# Minibinder variants against a DUF4304 domain-containing protein

The target is a DUF4304 domain-containing protein from Bacteroidota.

Target sequence: MKEKFNNIINGTVKPLLKSNGFSKKGLDFLKKKDDLIFIINFQKSRGNSFDESKFYINCGIHSTIIDQIIGRKKTLDPKEYECHFRSRISTIIQSETDRYSIVEETDLEISAENISSDLKAVINLFDSIKNTNDLTDLMIAKNGLNNYEELFEFLLLTDNWKELKRYIQKLFSTFGQEQRWTIFQNRLSNILLKHNRRETISDLLK

Starting binder sequence: MEELKLTPEEEEFLKSLFRKGLKKRGIDVKIKSIKITKDTVYAIDDSGKHYETKVEDFSEDIPFDDINFVLALLKN

Predicted starting complex, target first:
Amino acid sequence: MKEKFNNIINGTVKPLLKSNGFSKKGLDFLKKKDDLIFIINFQKSRGNSFDESKFYINCGIHSTIIDQIIGRKKTLDPKEYECHFRSRISTIIQSETDRYSIVEETDLEISAENISSDLKAVINLFDSIKNTNDLTDLMIAKNGLNNYEELFEFLLLTDNWKELKRYIQKLFSTFGQEQRWTIFQNRLSNILLKHNRRETISDLLK
Amino acid sequence: MEELKLTPEEEEFLKSLFRKGLKKRGIDVKIKSIKITKDTVYAIDDSGKHYETKVEDFSEDIPFDDINFVLALLKN
């Protein structure tokens, strides 16, 4: 099944993504636009075998402006897992399955068309993100755990107090009853302390 | 590889995730201690058995949102 996977990558994925401004580095496809870096990553599953090719498609968006504002090293060539926004393609297209599978019985033409359609949905999302503010809006809306500290710090340092409070309230509504909430409170409280803020996380939740 | 310094709360959360991952593979054990580097997880269960797995392999055994939280820990 490795040959069938490679045929889809080289025959369908690469031409589609190249025509949309992506360049290939192994199984990573990267597009840079101003301060934004867009990544589509094909992650081979541990469940691969001679008889079955299994893989995930991971999507990422990174901003060098976020790095600059929060005082982190600028990354011009991030890995997908280093991106500020990070998502499985299945979440973007609202699919119930996270993983793609290619077996001997797989119709490659149908499979390639399905993957192409899924990737076009990702490309449409990426095209809607024009700047770092669009990226932070996406990050707040998705309320994921990827880079919750970086987003919190960015909103704090850019004086976006309304969005900062909204963001911490969304985090609390999702995770506030979990044992790991203490971890969130400690990490975010350290950011407030780092910037000489007197507010507590509890103050921001009021 | 440099070991990430974990708070007690972070360590307990990581132990619970590693146990979930092992349980998905049919191994139901309690984790006595755990360490994580940029690319590797090391664990010892209550019977003293050692486990060593790459973060990328570990990430397939647990939910994606939980992996995102682990990745956030690794950034420090």

All structures and binding effects described here are model predictions, and experiments could show something different.

## 1. D57R/S59T

In helix 2 of the starting binder, D57 lies against target R46 and hydrogen-bonds to it through the backbone, while S59 grazes target Q43. The variant ranks lower, so the starting design remains the parent, the best design so far. R57 keeps those contacts and bonds to the target's K44 backbone, but T59 has no steady partner, and binder N68 and F69 lose contacts with target R86 and F184. A positive charge may sit poorly beside R46, although neither mutation is isolated.

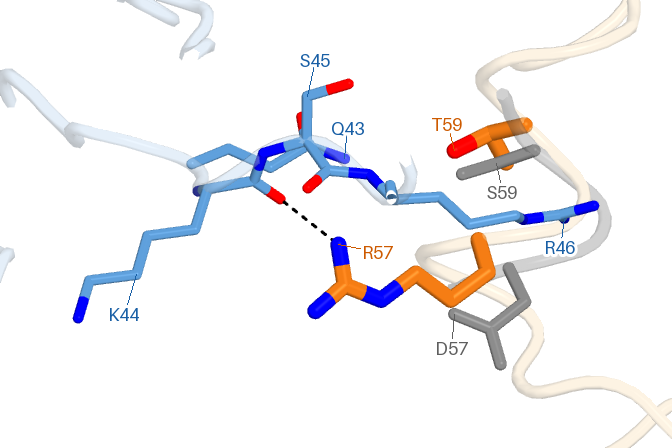
D57R/S59T beside target Q43, K44, S45 and R46, with old side chains gray, new ones orange and target residues blue. Here and below, any dashes link polar atoms that lie close in one sampled model; the text counts only contacts that most of the models share.

## 2. F64W

Binder F64, in helix 3, rests on target R86, S87 and R88. With tryptophan here, predicted binding is improved, and the variant becomes the parent. W64 touches the same residues, so the gain probably comes from a broader ring covering this surface. Aromatic faces also pair well with arginine side chains.

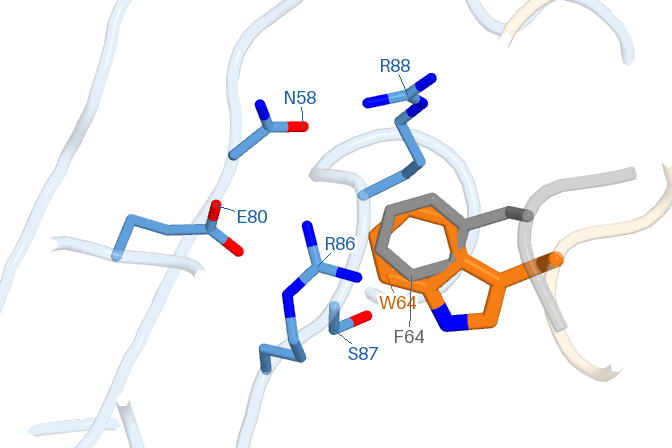
F64W with target R86, S87 and R88.

## 3. R25M/T53I/A72N

Binder R25, in helix 1, sits near the similarly charged target R46. T53, in strand 3, has no steady target contact, and A72, in helix 3, touches target N146 and Y148. The combination ranks higher and is carried forward. N72 keeps alanine's contacts and adds a hydrogen bond to target E149, while M25 and I53 have no lasting partners. Both the new bond and relief of charge repulsion could contribute.

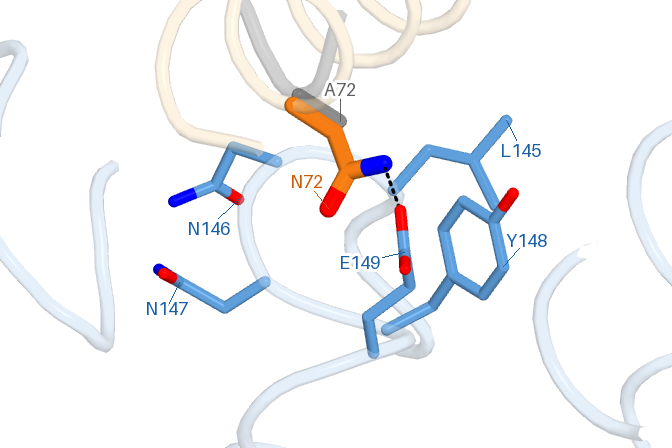
A72N with target N146, Y148 and E149.

## 4. E60R/N76F

Binder E60, in helix 2, hydrogen-bonds to target S45, Y56 and the R46 backbone, and forms a salt bridge with R99. The binder's terminal N76 bonds to target R72 and touches E149. The variant ranks far lower and is discarded. No reliable bound structure emerges. Charge reversal beside R99 is a plausible cause, but phenylalanine also removes N76's side-chain hydrogen bonding.

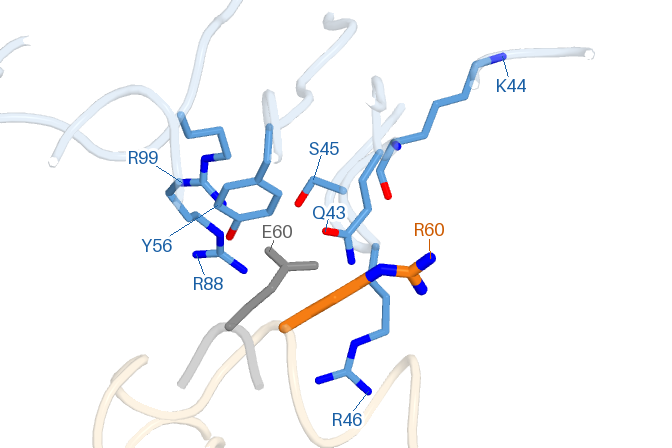
E60R with target S45, R46, Y56 and R99.

## 5. E60A/D61S

These mutations replace binder E60, with its polar network, and neighboring D61, which forms a salt bridge with target R46. Predicted binding is greatly reduced, and the parent stays. The model cannot place the variant with confidence. Since neither new residue is bulky or positive, losing acidic partners for target R46 and R99 may be damaging enough.

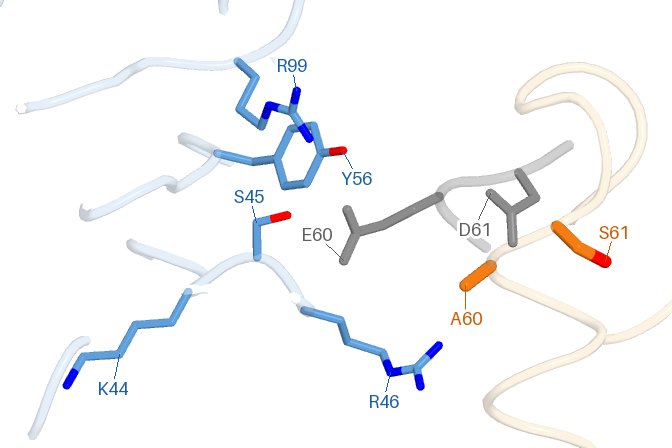
E60A/D61S with target S45, R46, Y56 and R99.

## 6. S59F

Binder S59 makes only glancing contact with target Q43. Phenylalanine here is computed to be strongly unfavorable and is not kept. The binding mode becomes uncertain, which the serine's sparse contacts do not explain. The position may need a small residue, consistent with the lower rank of the variant containing S59T.

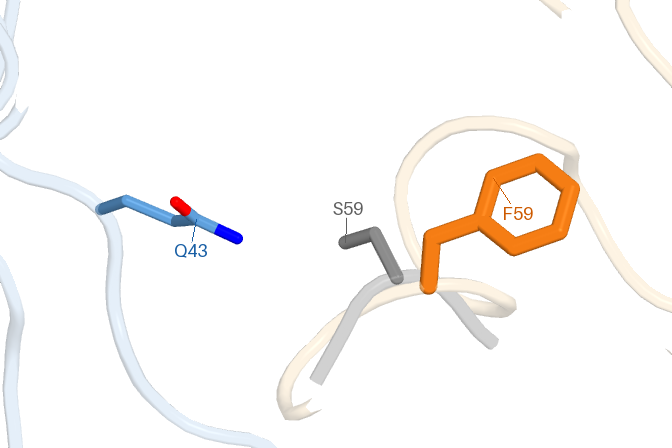
S59F beside target Q43.

## 7. P63E/L71R

Binder P63 lies in the loop before helix 3 without a steady target partner, and L71, within that helix, leans on target R86. The modelled interaction gets stronger, making this the new parent. E63 still has no steady contact, while R71 lies against target Y81 despite the nearby positive charge of R86. Binder S59 and the E56 backbone gain hydrogen bonds to target Q43, and binder F69 loses contact with target L145 and Y148. The binder may settle slightly differently, though either mutation could be responsible.

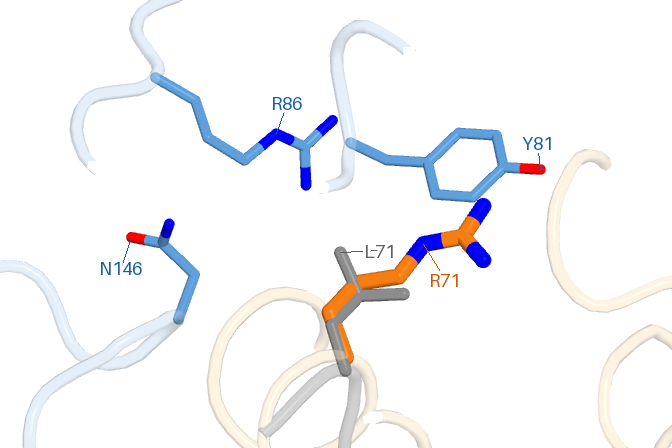
L71R with target Y81, R86 and N146.

## 8. E10M/E56T/K75P

Binder E10, in helix 1, touches target I183 and pairs with R187, while E56, in helix 2, contacts target Q43. K75, ending helix 3, bonds to target N147 and the E82 backbone and forms a salt bridge with E150. The variant ranks far below the parent and is dropped. Its placement is unreliable. The lost salt bridges may matter, and proline could distort the helix end.

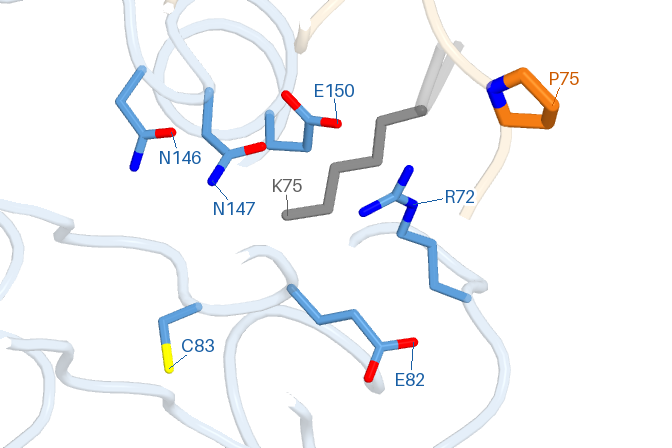
K75P with target E82, N147 and E150.

## 9. E56L/E60Y/K75Y

Here the binder residues replaced are E56 beside target Q43, E60 beside target S45, Y56 and R99, and K75 beside target N147 and E150. The modelled interaction gets much weaker, so the parent is retained. No convincing complex is predicted. Tyrosine can hydrogen-bond but cannot reproduce either salt bridge, which may explain part of the loss.

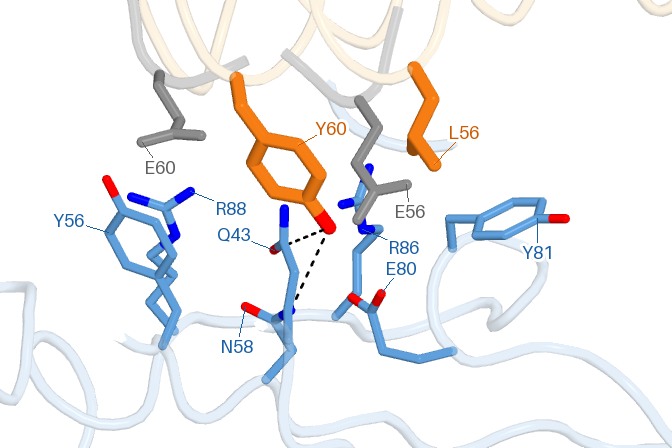
E60Y and E56L with target Q43, Y56, R86 and R88.

## 10. F13L/N72F

Binder F13, in helix 1, lies against target Q179 and R180. Binder N72 touches target N146 and Y148 and bonds to E149. Together the mutations are computed to be highly unfavorable, and neither is kept. The bound arrangement is uncertain. Leucine gives up an aromatic face, and phenylalanine puts nonpolar bulk where an amide made a hydrogen bond, so either could be at fault.

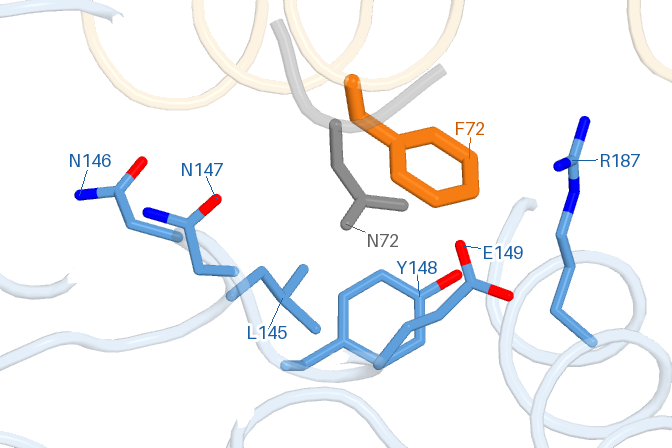
N72F with target N146, Y148 and E149.

## 11. K75N

Binder K75 reaches target N147, E150 and the E82 backbone. With asparagine, predicted binding is reduced, and lysine stays. N75 still bonds to N147 and gains backbone-mediated bonds with target R72 and Y81, but the E150 salt bridge disappears. Binder S59 and N72 also lose contacts with target Q43 and N146. A short neutral amide apparently cannot substitute for lysine's reach and charge.

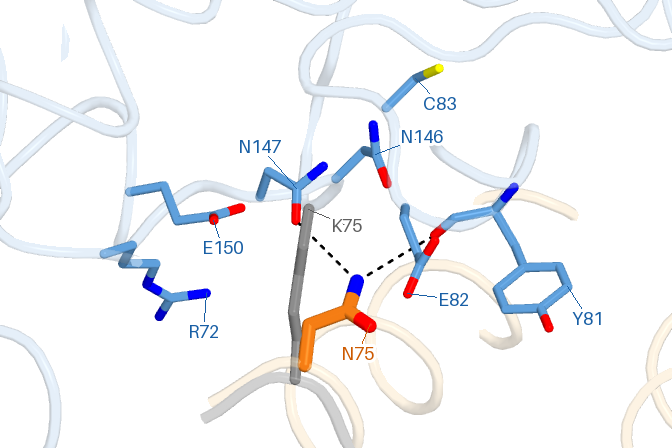
K75N with target R72, Y81, E82, N147 and E150.

## 12. S16V

Binder S16, in helix 1, only brushes target Q179. The valine variant ranks lower and is set aside. V16 touches Q179 just as lightly, while binder D65 gains a backbone hydrogen bond to target R180 and binder N76 loses contact with target E149. These changes give no clear explanation, although valine generally suits helices poorly.

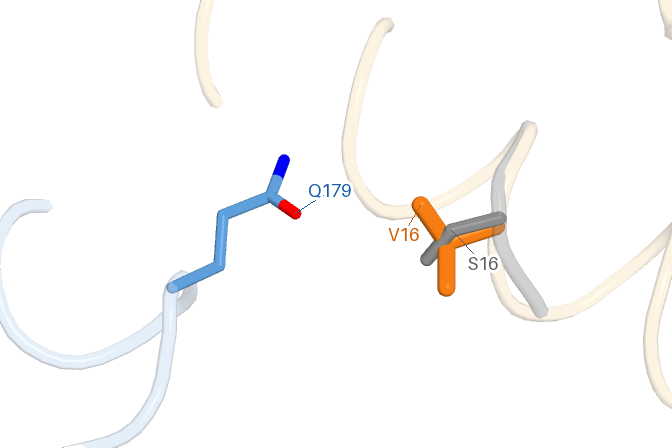
S16V beside target Q179.

## 13. N68R/N76L

Binder N68, in helix 3, hydrogen-bonds to target R86 and touches L145 and N146, while binder N76 bonds to target R72. Predicted binding is sharply reduced, and the parent stands. The model finds no dependable docking arrangement. Both asparagines partner target arginines, which another arginine could repel and a leucine side chain cannot hydrogen-bond to.

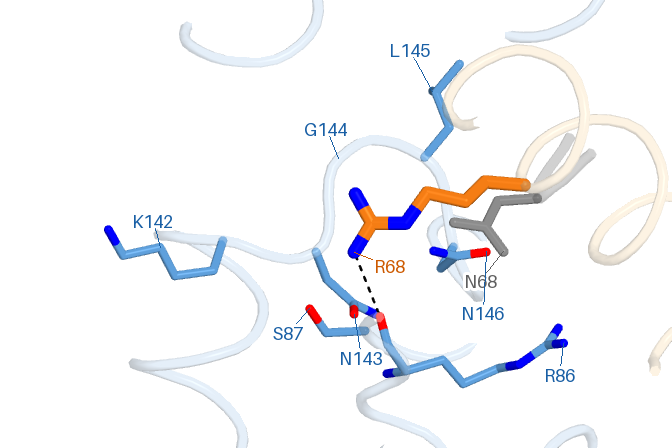
N68R with target R86, K142, L145 and N146.

## 14. E10Q/F69H

Binder E10 pairs with target R187, and F69, in helix 3, nestles against target R180, I183 and F184. This variant ranks much lower and is not adopted. Its position on the target is uncertain. Although the shapes are similar, glutamine lacks the charge and histidine is more polar than phenylalanine, so both the salt bridge and the hydrophobic contact probably suffer.

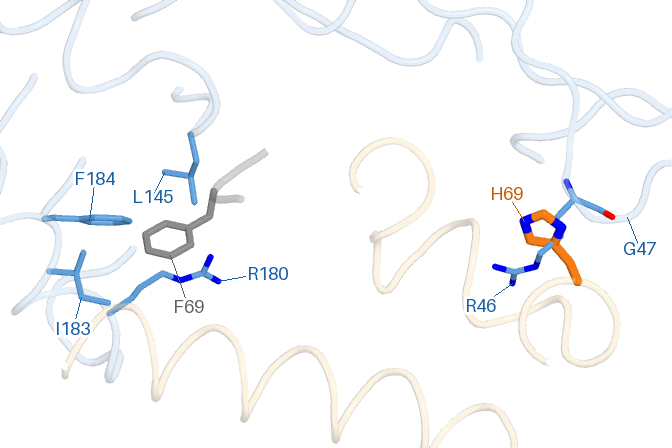
F69H, laid onto the parent's pose, with target R180, I183 and F184.

## 15. E60F

This mutation changes only binder E60, the partner of target S45, R46, Y56 and R99. The modelled interaction becomes far weaker, and glutamate is retained. The pose is again unreliable. With the position now isolated, the poor showing of variants carrying arginine, alanine, tyrosine or phenylalanine suggests that this polar site needs the carboxylate.

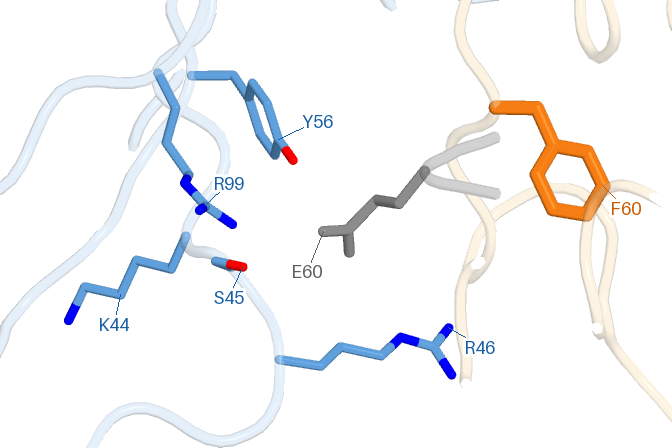
E60F with target S45, R46, Y56 and R99.

## 16. W64V/N68E

Binder W64 covers target R86, S87 and R88, and binder N68 bonds to R86. The pair is computed to be very unfavorable, leaving the parent in place. V64 has no steady target contact. E68 trades the R86 bond for a salt bridge with target K142 and a bond to the L145 backbone. Binder F69 and N72 gain contacts with target L145 and N146, but helix 2 loses hydrogen bonds to target Q43 and S45. The new interactions seemingly cannot offset these losses, though the mutations' separate effects are unknown.

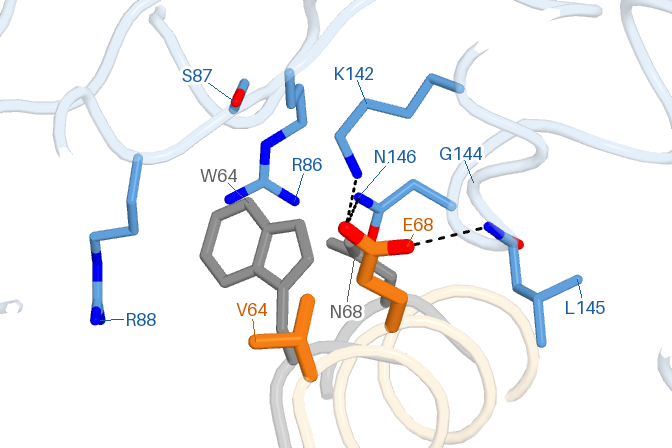
W64V/N68E with target R86, S87, R88, K142 and L145.

## 17. F13L/F69R

Binder F13 touches target Q179 and R180, while binder F69 touches target R180, I183 and F184. The variant ranks far lower, and both phenylalanines stay. No trustworthy pose results. Arginine would bring positive charge to a hydrophobic patch bordered by R180, a likely mismatch, although F13L may also contribute.

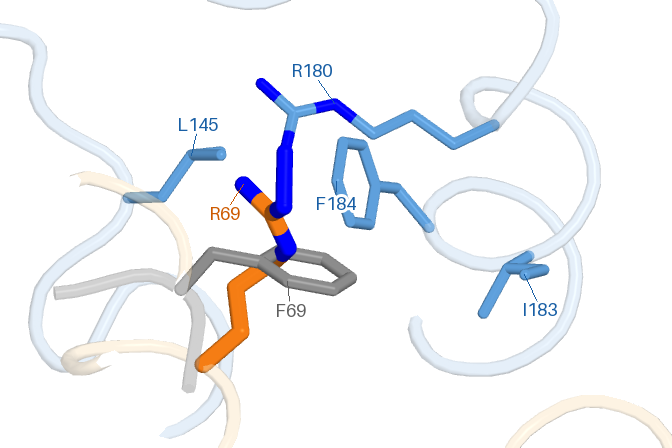
F69R with target L145, R180, I183 and F184.

## The best design

Variant 7 is the overall best, carrying R25M/T53I/P63E/F64W/L71R/A72N. It ranks far higher than the starting design, and its interface is predicted with confidence.

Final binder sequence: MEELKLTPEEEEFLKSLFRKGLKKMGIDVKIKSIKITKDTVYAIDDSGKHYEIKVEDFSEDIEWDDINFVRNLLKN

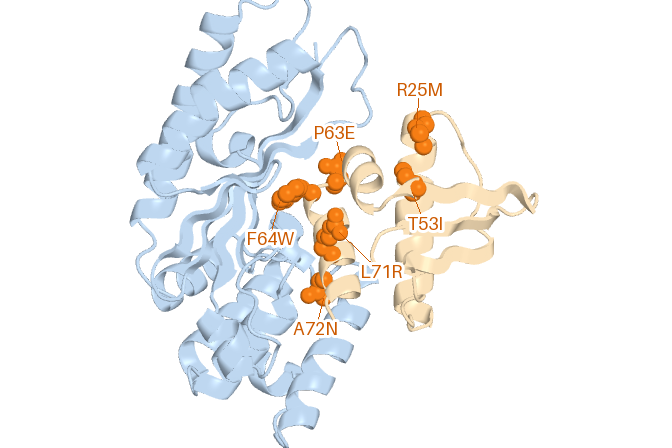
The final complex, with the target pale blue, the binder pale orange and side chains that differ from the start shown as orange spheres.

## What this target wants from a binder

The predictions favor acidic side chains facing the target's arginines. Binder E60, which links target S45, R46, Y56 and R99, has the strongest support. Binder D61, D66 and E10 pair with target R46, R180 and R187, respectively, though none is varied alone.

Aromatic rings supply much of the modelled packing. Tryptophan is preferred at binder position 64, over target R86 to R88, and the best design retains F13 and F69 against the target helix bearing R180.

Along helix 3 and the binder's end, the predictions favor polar partners: N68 for target R86, N72 for target E149, a long, positive K75 for target E150, and N76 for target R72. R71 against target Y81 also belongs to the best design, although its own contribution is unresolved.

The changes to avoid, by these predictions, are removing the charge at binder position 60 or 75 and replacing the serine at 59 or 16 with something larger and nonpolar. Less certainly, because the mutations come in combinations, the results argue against a small residue at 64, a polar one at 69, and positive charges at 57 or 68.